Designing a minibinder for an SCP2 domain

How can a small protein grip a surface where greasy side chains lie among charged ones? The target, an SCP2 domain-containing protein from Pseudonocardiaceae, offers a mostly helical site that mixes methionine, valine and phenylalanine with lysine and arginine. A binder has to cover the nonpolar groups while leaving the charges either paired or in water.

Target sequence: MAETVDINELGRSVDPKSLSDEELLSTLGTALRDGDPKDVDPSIFARLVKSASKQQLATVMSSDIRRPVLEAIFGRMSEFYSSKGAGGNRQVVHWHIKDGATVDSFKTVLHEGTCTVTHGTDEDPRTALTMPGTEFLKVATNNANPVTLFMMRKLKVEGDVGFATALQKMFQIPSA

Starting binder, 63 residues: MTEEEKEESKEFLRKVLEYYKENGYDVDEELFKKEFKVPEEGDEEYMKEFFEEFIKEYKDLFN

Predicted starting complex, target first:
């Protein structure tokens, strides 16, 4: 197996669990840091996250590609956004991807059928969601449900709880 | 799950379903079967029992 395989080809033909940490990080870094994240097939990415071991996901989220991975996911939110259910009013969501002392924060604004994402957390949000990076990878690829994560004490929700969990219905995220 | 965590989880789910209902999202028992998957086998019986109890207790929230 080549160490720098195209992520779409890898996802079609290789069991992700067979990859070393180095191969996994190199493949994701090439695709999401060095390449154009839009070239990654979302269903392939979802399959990778679904099939990867818990330790492999933790390795990704504790590595120097953590931020590129998060930015790639958040940067594609508008692509999956459906305006159904968001209403016409401006809605602000804060995301805190937290692992110990490490926190990466993003702001999503839903307004008039558009979805925009920026770094940081200015403006008062309707809801704020906090979860570890590995759980976010699963939610963002339709491999975990926010309600279940809350009950497992892995997701914290502040503000409008109903709106927060309905976000999943506002985005048409491809499944594995 | 402690009794406190159980009650907190029920309150959370109630708020979720009330929001869904008020905003025109489908609220039916298939939501739990298809969307609220229990992630581990060791926890499955607990989570399954919790969801079944919740559905009975809050029947009025479902379509």
């Amino acid at each position: 197996m080549a160490e720098t395989v195209d992520i779409n080809e890898l996802g079609r033909s290789v069991d992700p669990k067979s990859l070393s940490d180095e191969e996994l990080l190199s493949t994701l870094g090439t695709a999401l840091r060095d390449g154009d994240p839009k070239d990654v097939d979302p269903s392939i990415f979802a399959r990778l996250v679904k099939s990867a071991s818990k330790q492999q996901l933790a390795t990704v989220m504790s590595s120097d590609i953590r931020r590129p991975v998060l930015e790639a996911i958040f940067g594609r939110m508008s692509e999956f956004y459906s305006s159904k259910g968001a209403g016409g009013n401006r809605q602000v969501v804060h995301w805190h991807i937290k692992d110990g002392a490490t926190v990466d924060s993003f702001k999503t604004v839903l307004h008039e059928g558009t979805c925009t994402v920026t770094h940081g957390t200015d403006e008062d949000p309707r809801t704020a969601l906090t979860m570890p990076g590995t759980e976010f990878l699963k939610v963002a690829t339709n491999n975990a449900n926010p309600v279940t994560l809350f009950m497992m004490r892995k997701l914290k929700v502040e503000g409008d709880v109903g709106f927060a969990t309905a976000l999943q219905k506002m985005f048409q995220i491809p499944s594995a | 799950m402690t009794e406190e965590e159980k009650e907190e989880s029920k309150e959370f789910l109630r708020k979720v379903l009330e929001y869904y209902k008020e905003n025109g999202y489908d609220v039916d028992e298939e939501l739990f079967k298809k969307e609220f998957k229990v992630p581990e086998e060791g926890d499955e019986e607990y989570m399954k029992e919790f969801f079944e109890e919740f559905i009975k207790e809050y029947k009025d929230l479902f379509n």

Every structure and every change in binding described here is computed, not measured.

At the start, the binder's first helix lays Phe12, Val16, Tyr19 and Tyr20 across the site, while its second helix reaches target Asn145, Val147 and Lys169. Each round makes substitutions in the best design so far, the incumbent, and is judged against it.

1. What does E35M do in the binder's second helix? Prediction: the model finds binding less likely. Binder Glu35 forms a salt bridge with target Lys169 and a backbone hydrogen bond to target Asn145. With methionine, the binder cannot be placed reliably. Losing the charge pair may contribute, and the starting design stays.

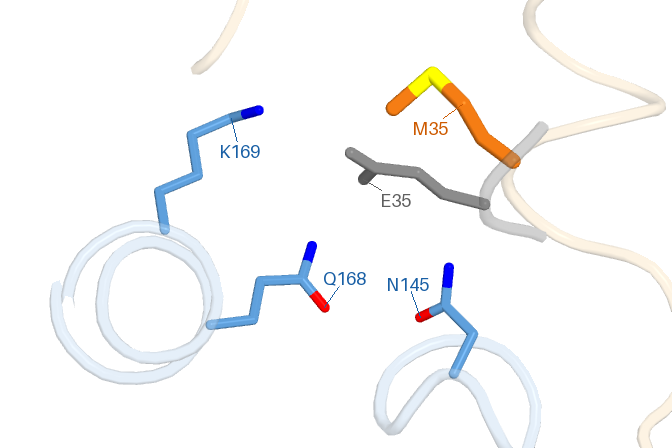
E35M beside target Asn145, Gln168 and Lys169, with the old side chain gray, the new one orange and target residues blue. In every panel, a dashed line is a polar contact in that particular model; some don't hold up in repeat predictions, and the text doesn't count them.

2. What if the same substitution comes as part of E35M/F51D/Y58L? Prediction: this design is more likely to bind, by the model. Met35 gives up the salt bridge, rests against target Val147 and hydrogen-bonds through its backbone to target Thr148. Binder loop position 51 leaves target Met151, while Leu58 in the fourth helix reaches it, where Tyr58 had no lasting contact. Binder Phe36 also gains Met151 as binder Met47 loses it.

Since E35M alone loses ground, the gain appears to need one or both companions, but no single substitution can take the credit. All three are carried forward.

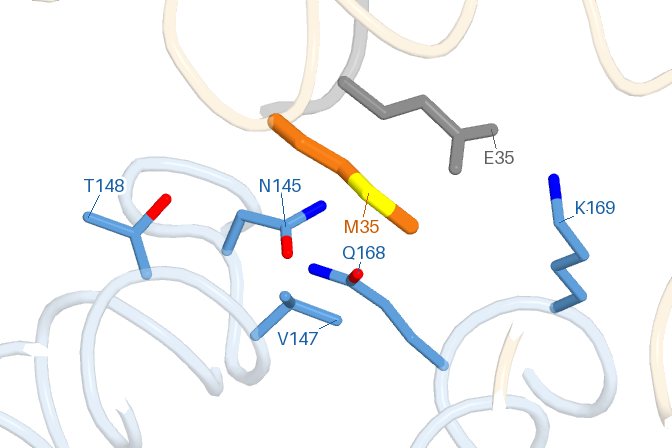
E35M with target Asn145, Val147, Thr148 and Lys169.

3. How does S9D/F12L/D43Y fare? Prediction: binding becomes far less likely in the model, and no dependable pose emerges. In the incumbent's first helix, Ser9 touches target Met151, and Phe12 nestles among target Val147, Phe150, Val157, Val161 and Thr165. Asp43, in its third helix, has no stable partner. Leucine may underfill the nonpolar hollow, or aspartate may sit poorly against methionine, but the effects cannot be separated.

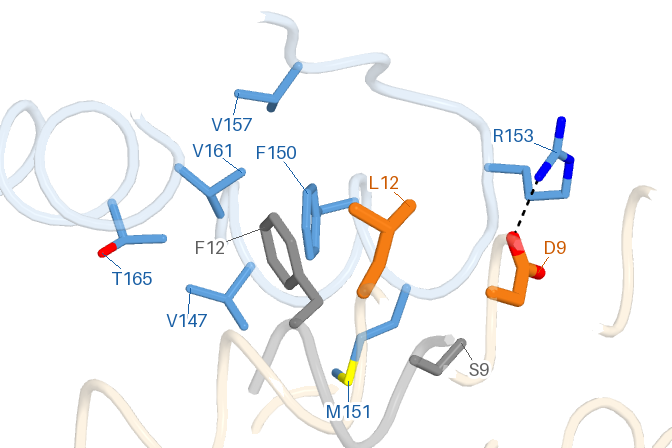
F12L and S9D among target Val147, Phe150, Met151, Val157 and Val161.

4. What follows from F36M in the second helix? Prediction: by the model, the variant is far less likely to bind. Binder Phe36 lies against target Met151, whereas Met36 holds no persistent contact. Both are nonpolar, so the ring's rigid shape may be what matters.

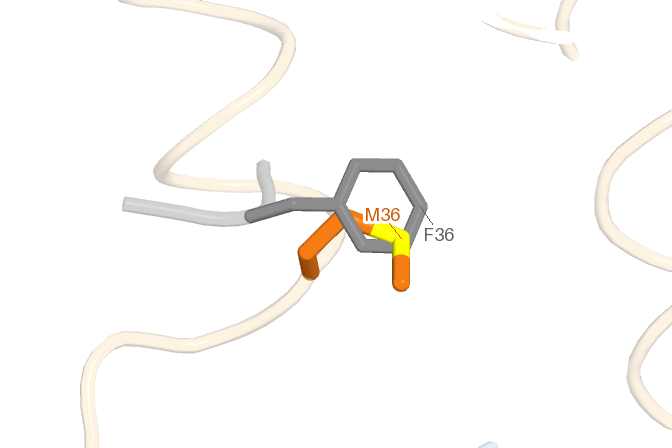
F36M, with the old binder laid onto the new pose and no target residue near enough to draw.

5. How does the polar substitution M35Q compare? Prediction: it is less likely to bind, according to the model. Binder Gln35 leaves target Val147 for Ala144 and Asn145, hydrogen-bonding to the Asn145 backbone and to target Thr148. Binder Tyr20 and Tyr25 gain contacts too. Polar groups must shed water to pair up, which may explain why the new bonds bring no net benefit.

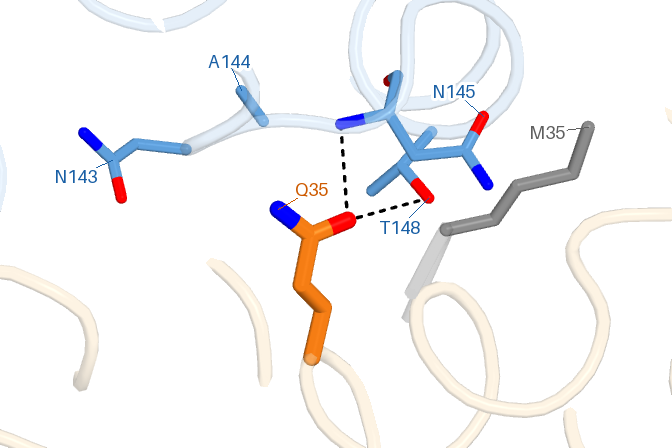
M35Q near target Ala144, Asn145 and Thr148, with the old binder overlaid on the new pose.

6. What about K15I in the first helix? Prediction: the modelled likelihood of binding falls. Either side chain touches target Val161, but binder Phe12 now loses target Val157 and Thr165, and binder Tyr19 loses target Phe163. Isoleucine branches close to the backbone and may shift how the helix sits.

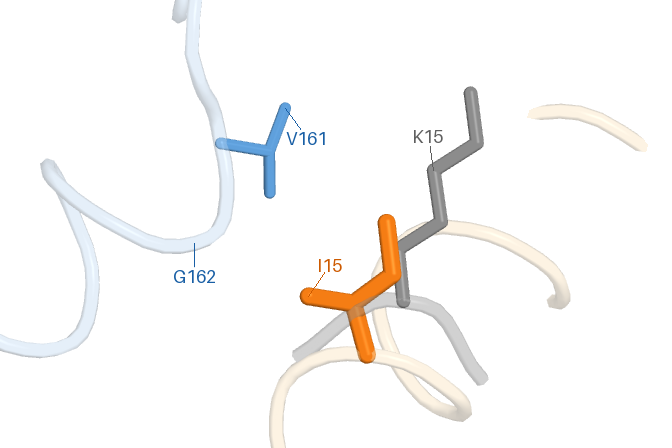
K15I beside target Val161 and Gly162.

7. What happens with M35L, one nonpolar side chain for another? Prediction: the model rates it less likely to bind. Leu35 meets target Met151 instead of Val147, which binder Leu31 picks up. Binder Phe36 loses Met151, and binder Tyr20 loses its hydrogen bond to the backbone of target Thr165. Unbranched methionine seems to suit this arrangement better.

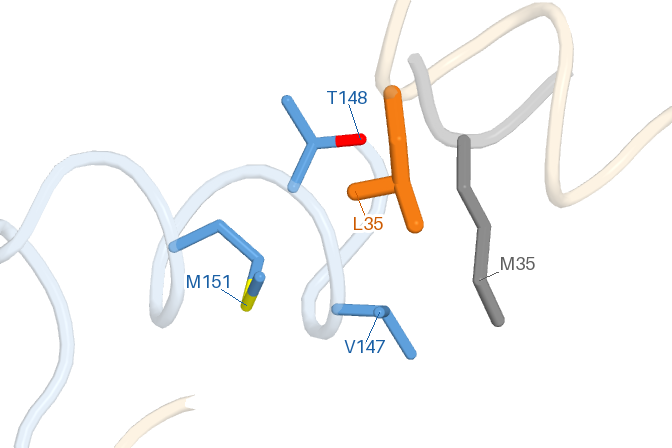
M35L with target Val147, Thr148 and Met151, the old binder superimposed on the new pose.

8. Where does L13M/D43L/L58I lead? Prediction: to a design far less likely to bind, by the model, with no trustworthy placement. Binder Leu13, in the first helix, and Leu58 both touch target Met151 in the incumbent, while Asp43 has no regular contact. Reshaping both leucines could spoil that fit, although the change at position 43 may also matter.

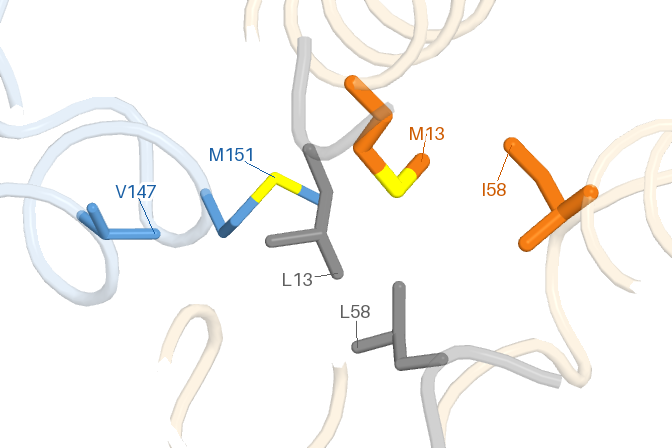
L13M and L58I near target Val147 and Met151.

9. What is the effect of Y46K in the third helix? Prediction: binding is computed to be less likely. Lys46 keeps the tyrosine's contact with target Met152 and adds target Lys154, while binder Leu58 loses target Met151. A flexible chain may cover methionine less well than a ring does, and neighboring lysines may repel.

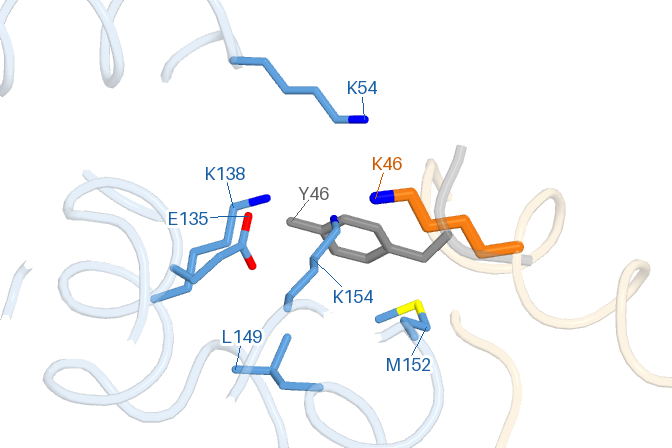
Y46K amid target Lys54, Glu135, Lys138, Met152 and Lys154.

10. Does lengthening an acid with D43E matter? Prediction: it leaves the design less likely to bind in the model. Binder Asp43 has no settled contact, and Glu43 only grazes target Lys50. The contacts do not explain the decline.

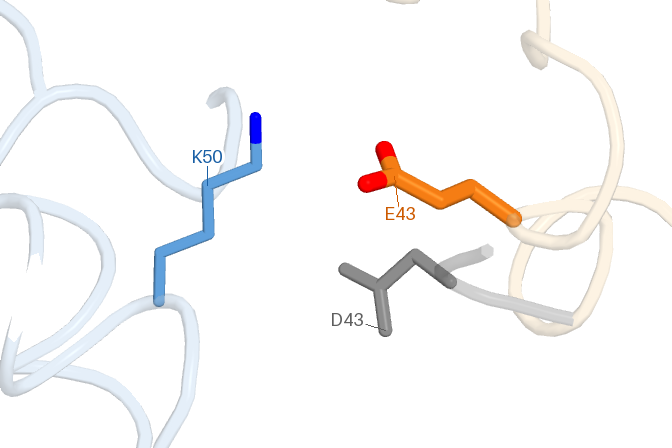
D43E near target Lys50, with the old binder laid over the new pose.

11. How does the model receive F12I/E45Q/M47L? Prediction: binding is far less likely, and the pose becomes uncertain. The substitutions remove the binder's Phe12 ring from its hollow and neutralize third-helix Glu45, which pairs with target Lys54. Binder Met47 has no consistent contact to lose. Either loss is a plausible cause, and as in round 3, position 12 is not tested alone.

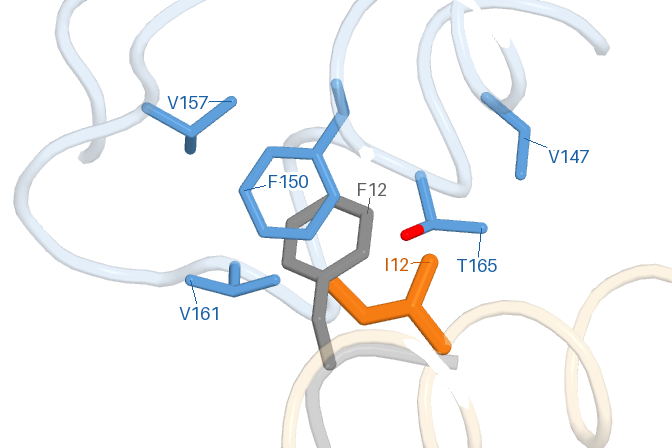
F12I among target Val147, Phe150, Val157, Val161 and Thr165.

12. What does Y46L bring? Prediction: a lower modelled chance of binding. Leu46 still touches target Met152. Binder Met35 gains target Met151 as binder Phe36 loses it, and binder Tyr25 gains target Ala166. Leucine and lysine both fall short, so charge alone cannot account for this position, and tyrosine's broad ring may be the useful feature.

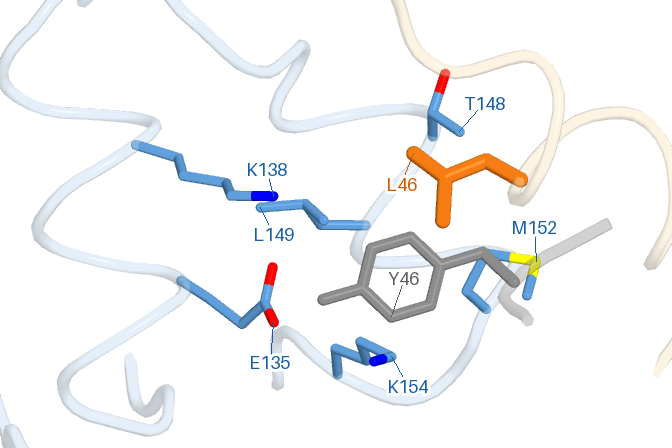
Y46L with target Thr148, Leu149, Met152 and Lys154.

13. And F36S, which puts a small polar group in the second helix? Prediction: the design is less likely to bind, by the model. Ser36 lacks the ring's contact with target Met151. Binder Leu58 loses that residue too, and binder Met35 loses its hydrogen bond to target Thr148, though binder Tyr20, Tyr25 and Asp26 gain contacts. The drop is milder than with methionine, so size and greasiness alone do not seem to set the order here.

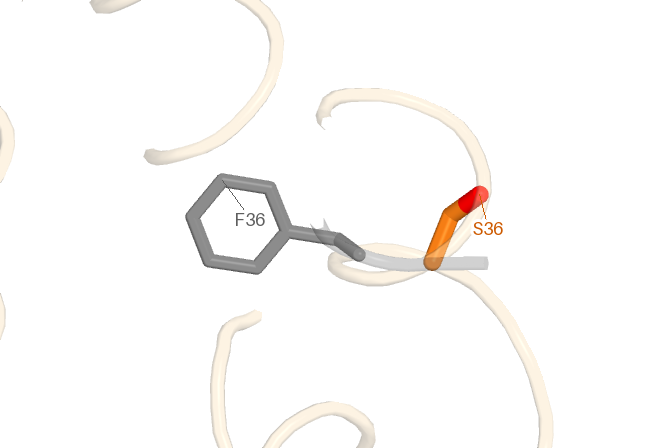
F36S, with the old binder overlaid on the new pose and no target residue within drawing range.

14. What comes of Y19Q in the first helix? Prediction: the model judges binding far less likely. Binder Tyr19 covers target Gly162, Phe163 and Ala166, and with glutamine no convincing complex forms. Glycine and alanine leave a shallow surface that probably suits a flat ring better than a flexible amide.

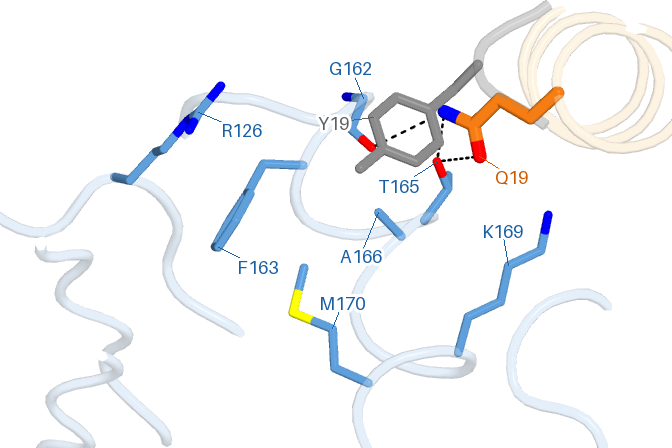
Y19Q beside target Gly162, Phe163 and Ala166.

15. How does S9K, earlier in that helix, turn out? Prediction: binding is more likely, by the model. Like serine, Lys9 touches target Met151, but it also hydrogen-bonds to that residue's backbone. Binder Glu49 gains a salt bridge with target Arg153, while binder Glu5 and Leu58 lose their packing against Arg153 and Met151, respectively. The new polar links may outweigh those losses and the like charges of Lys9 and Arg153. This design becomes the incumbent.

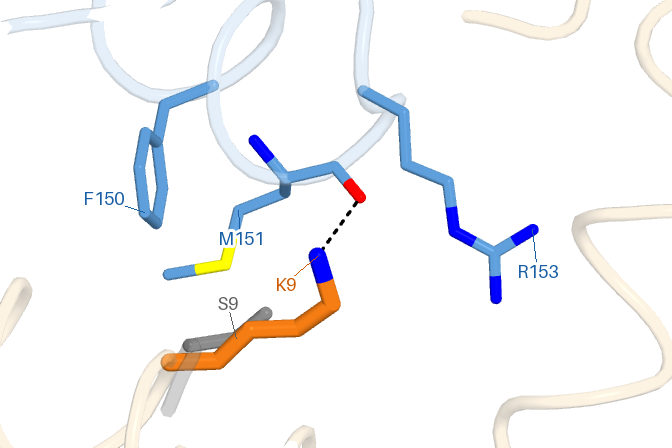
S9K with target Phe150, Met151 and Arg153.

16. What does reversing the neighboring charge with E8R do? Prediction: the model makes this design more likely to bind, and the substitution is kept. Binder Glu8 pairs with target Arg153 in the starting design but has no lasting contact in the incumbent, and Arg8 has none either. Direct contacts leave the gain unexplained.

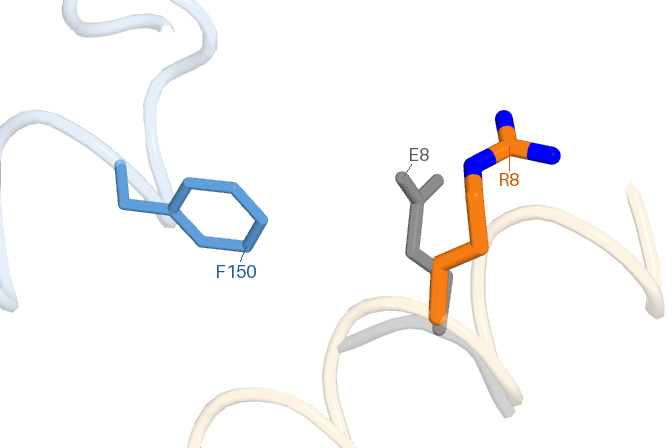
E8R with target Phe150.

The best design carries E8R/S9K/E35M/F51D/Y58L. By the model it is far more likely to bind than the start, and its interface is predicted with confidence.

Final sequence: MTEEEKERKKEFLRKVLEYYKENGYDVDEELFKKMFKVPEEGDEEYMKEFDEEFIKELKDLFN

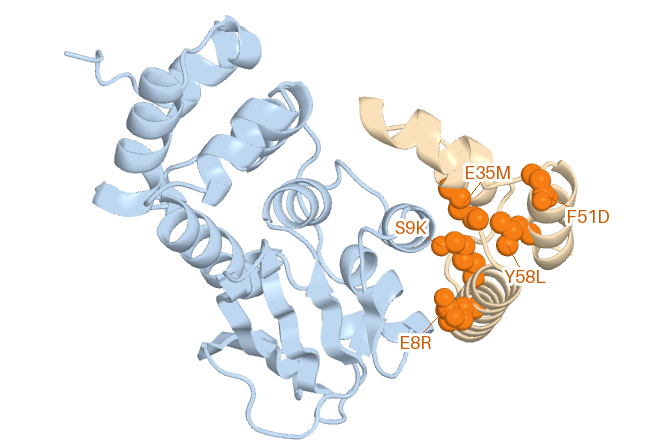
The whole final complex, with the target pale blue, the binder pale orange and side chains that differ from the start as orange spheres.

For this target, the predictions favor an aromatic face on the binder's first helix. Phe12 fills the hollow around target Val147, Phe150 and Val157, Tyr19 covers target Gly162 and Ala166, and Tyr20 hydrogen-bonds to target Thr165. Of these, only Tyr19 is tested alone. Along the same helix, lysine is preferred at position 9, where it reaches the backbone of target Met151, and over isoleucine at position 15.

Elsewhere on the binder, the predictions favor Tyr46 against target Met152 and, in the company of Asp51 and Leu58, Met35 against target Val147. Phe36 beats both replacements and Arg8 beats glutamate, although neither holds a steady contact in the final complex. Binder acids pair with the target's positive charges there: Glu5 and Glu49 with Arg153, Glu40 with Lys138, and Asp43 with Lys154.

The predictions argue against trading the rings at binder positions 19, 36 and 46, and probably 12, for nonaromatic side chains. They also warn against assuming that a conservative substitution is harmless, or that an added hydrogen bond repays lost nonpolar packing.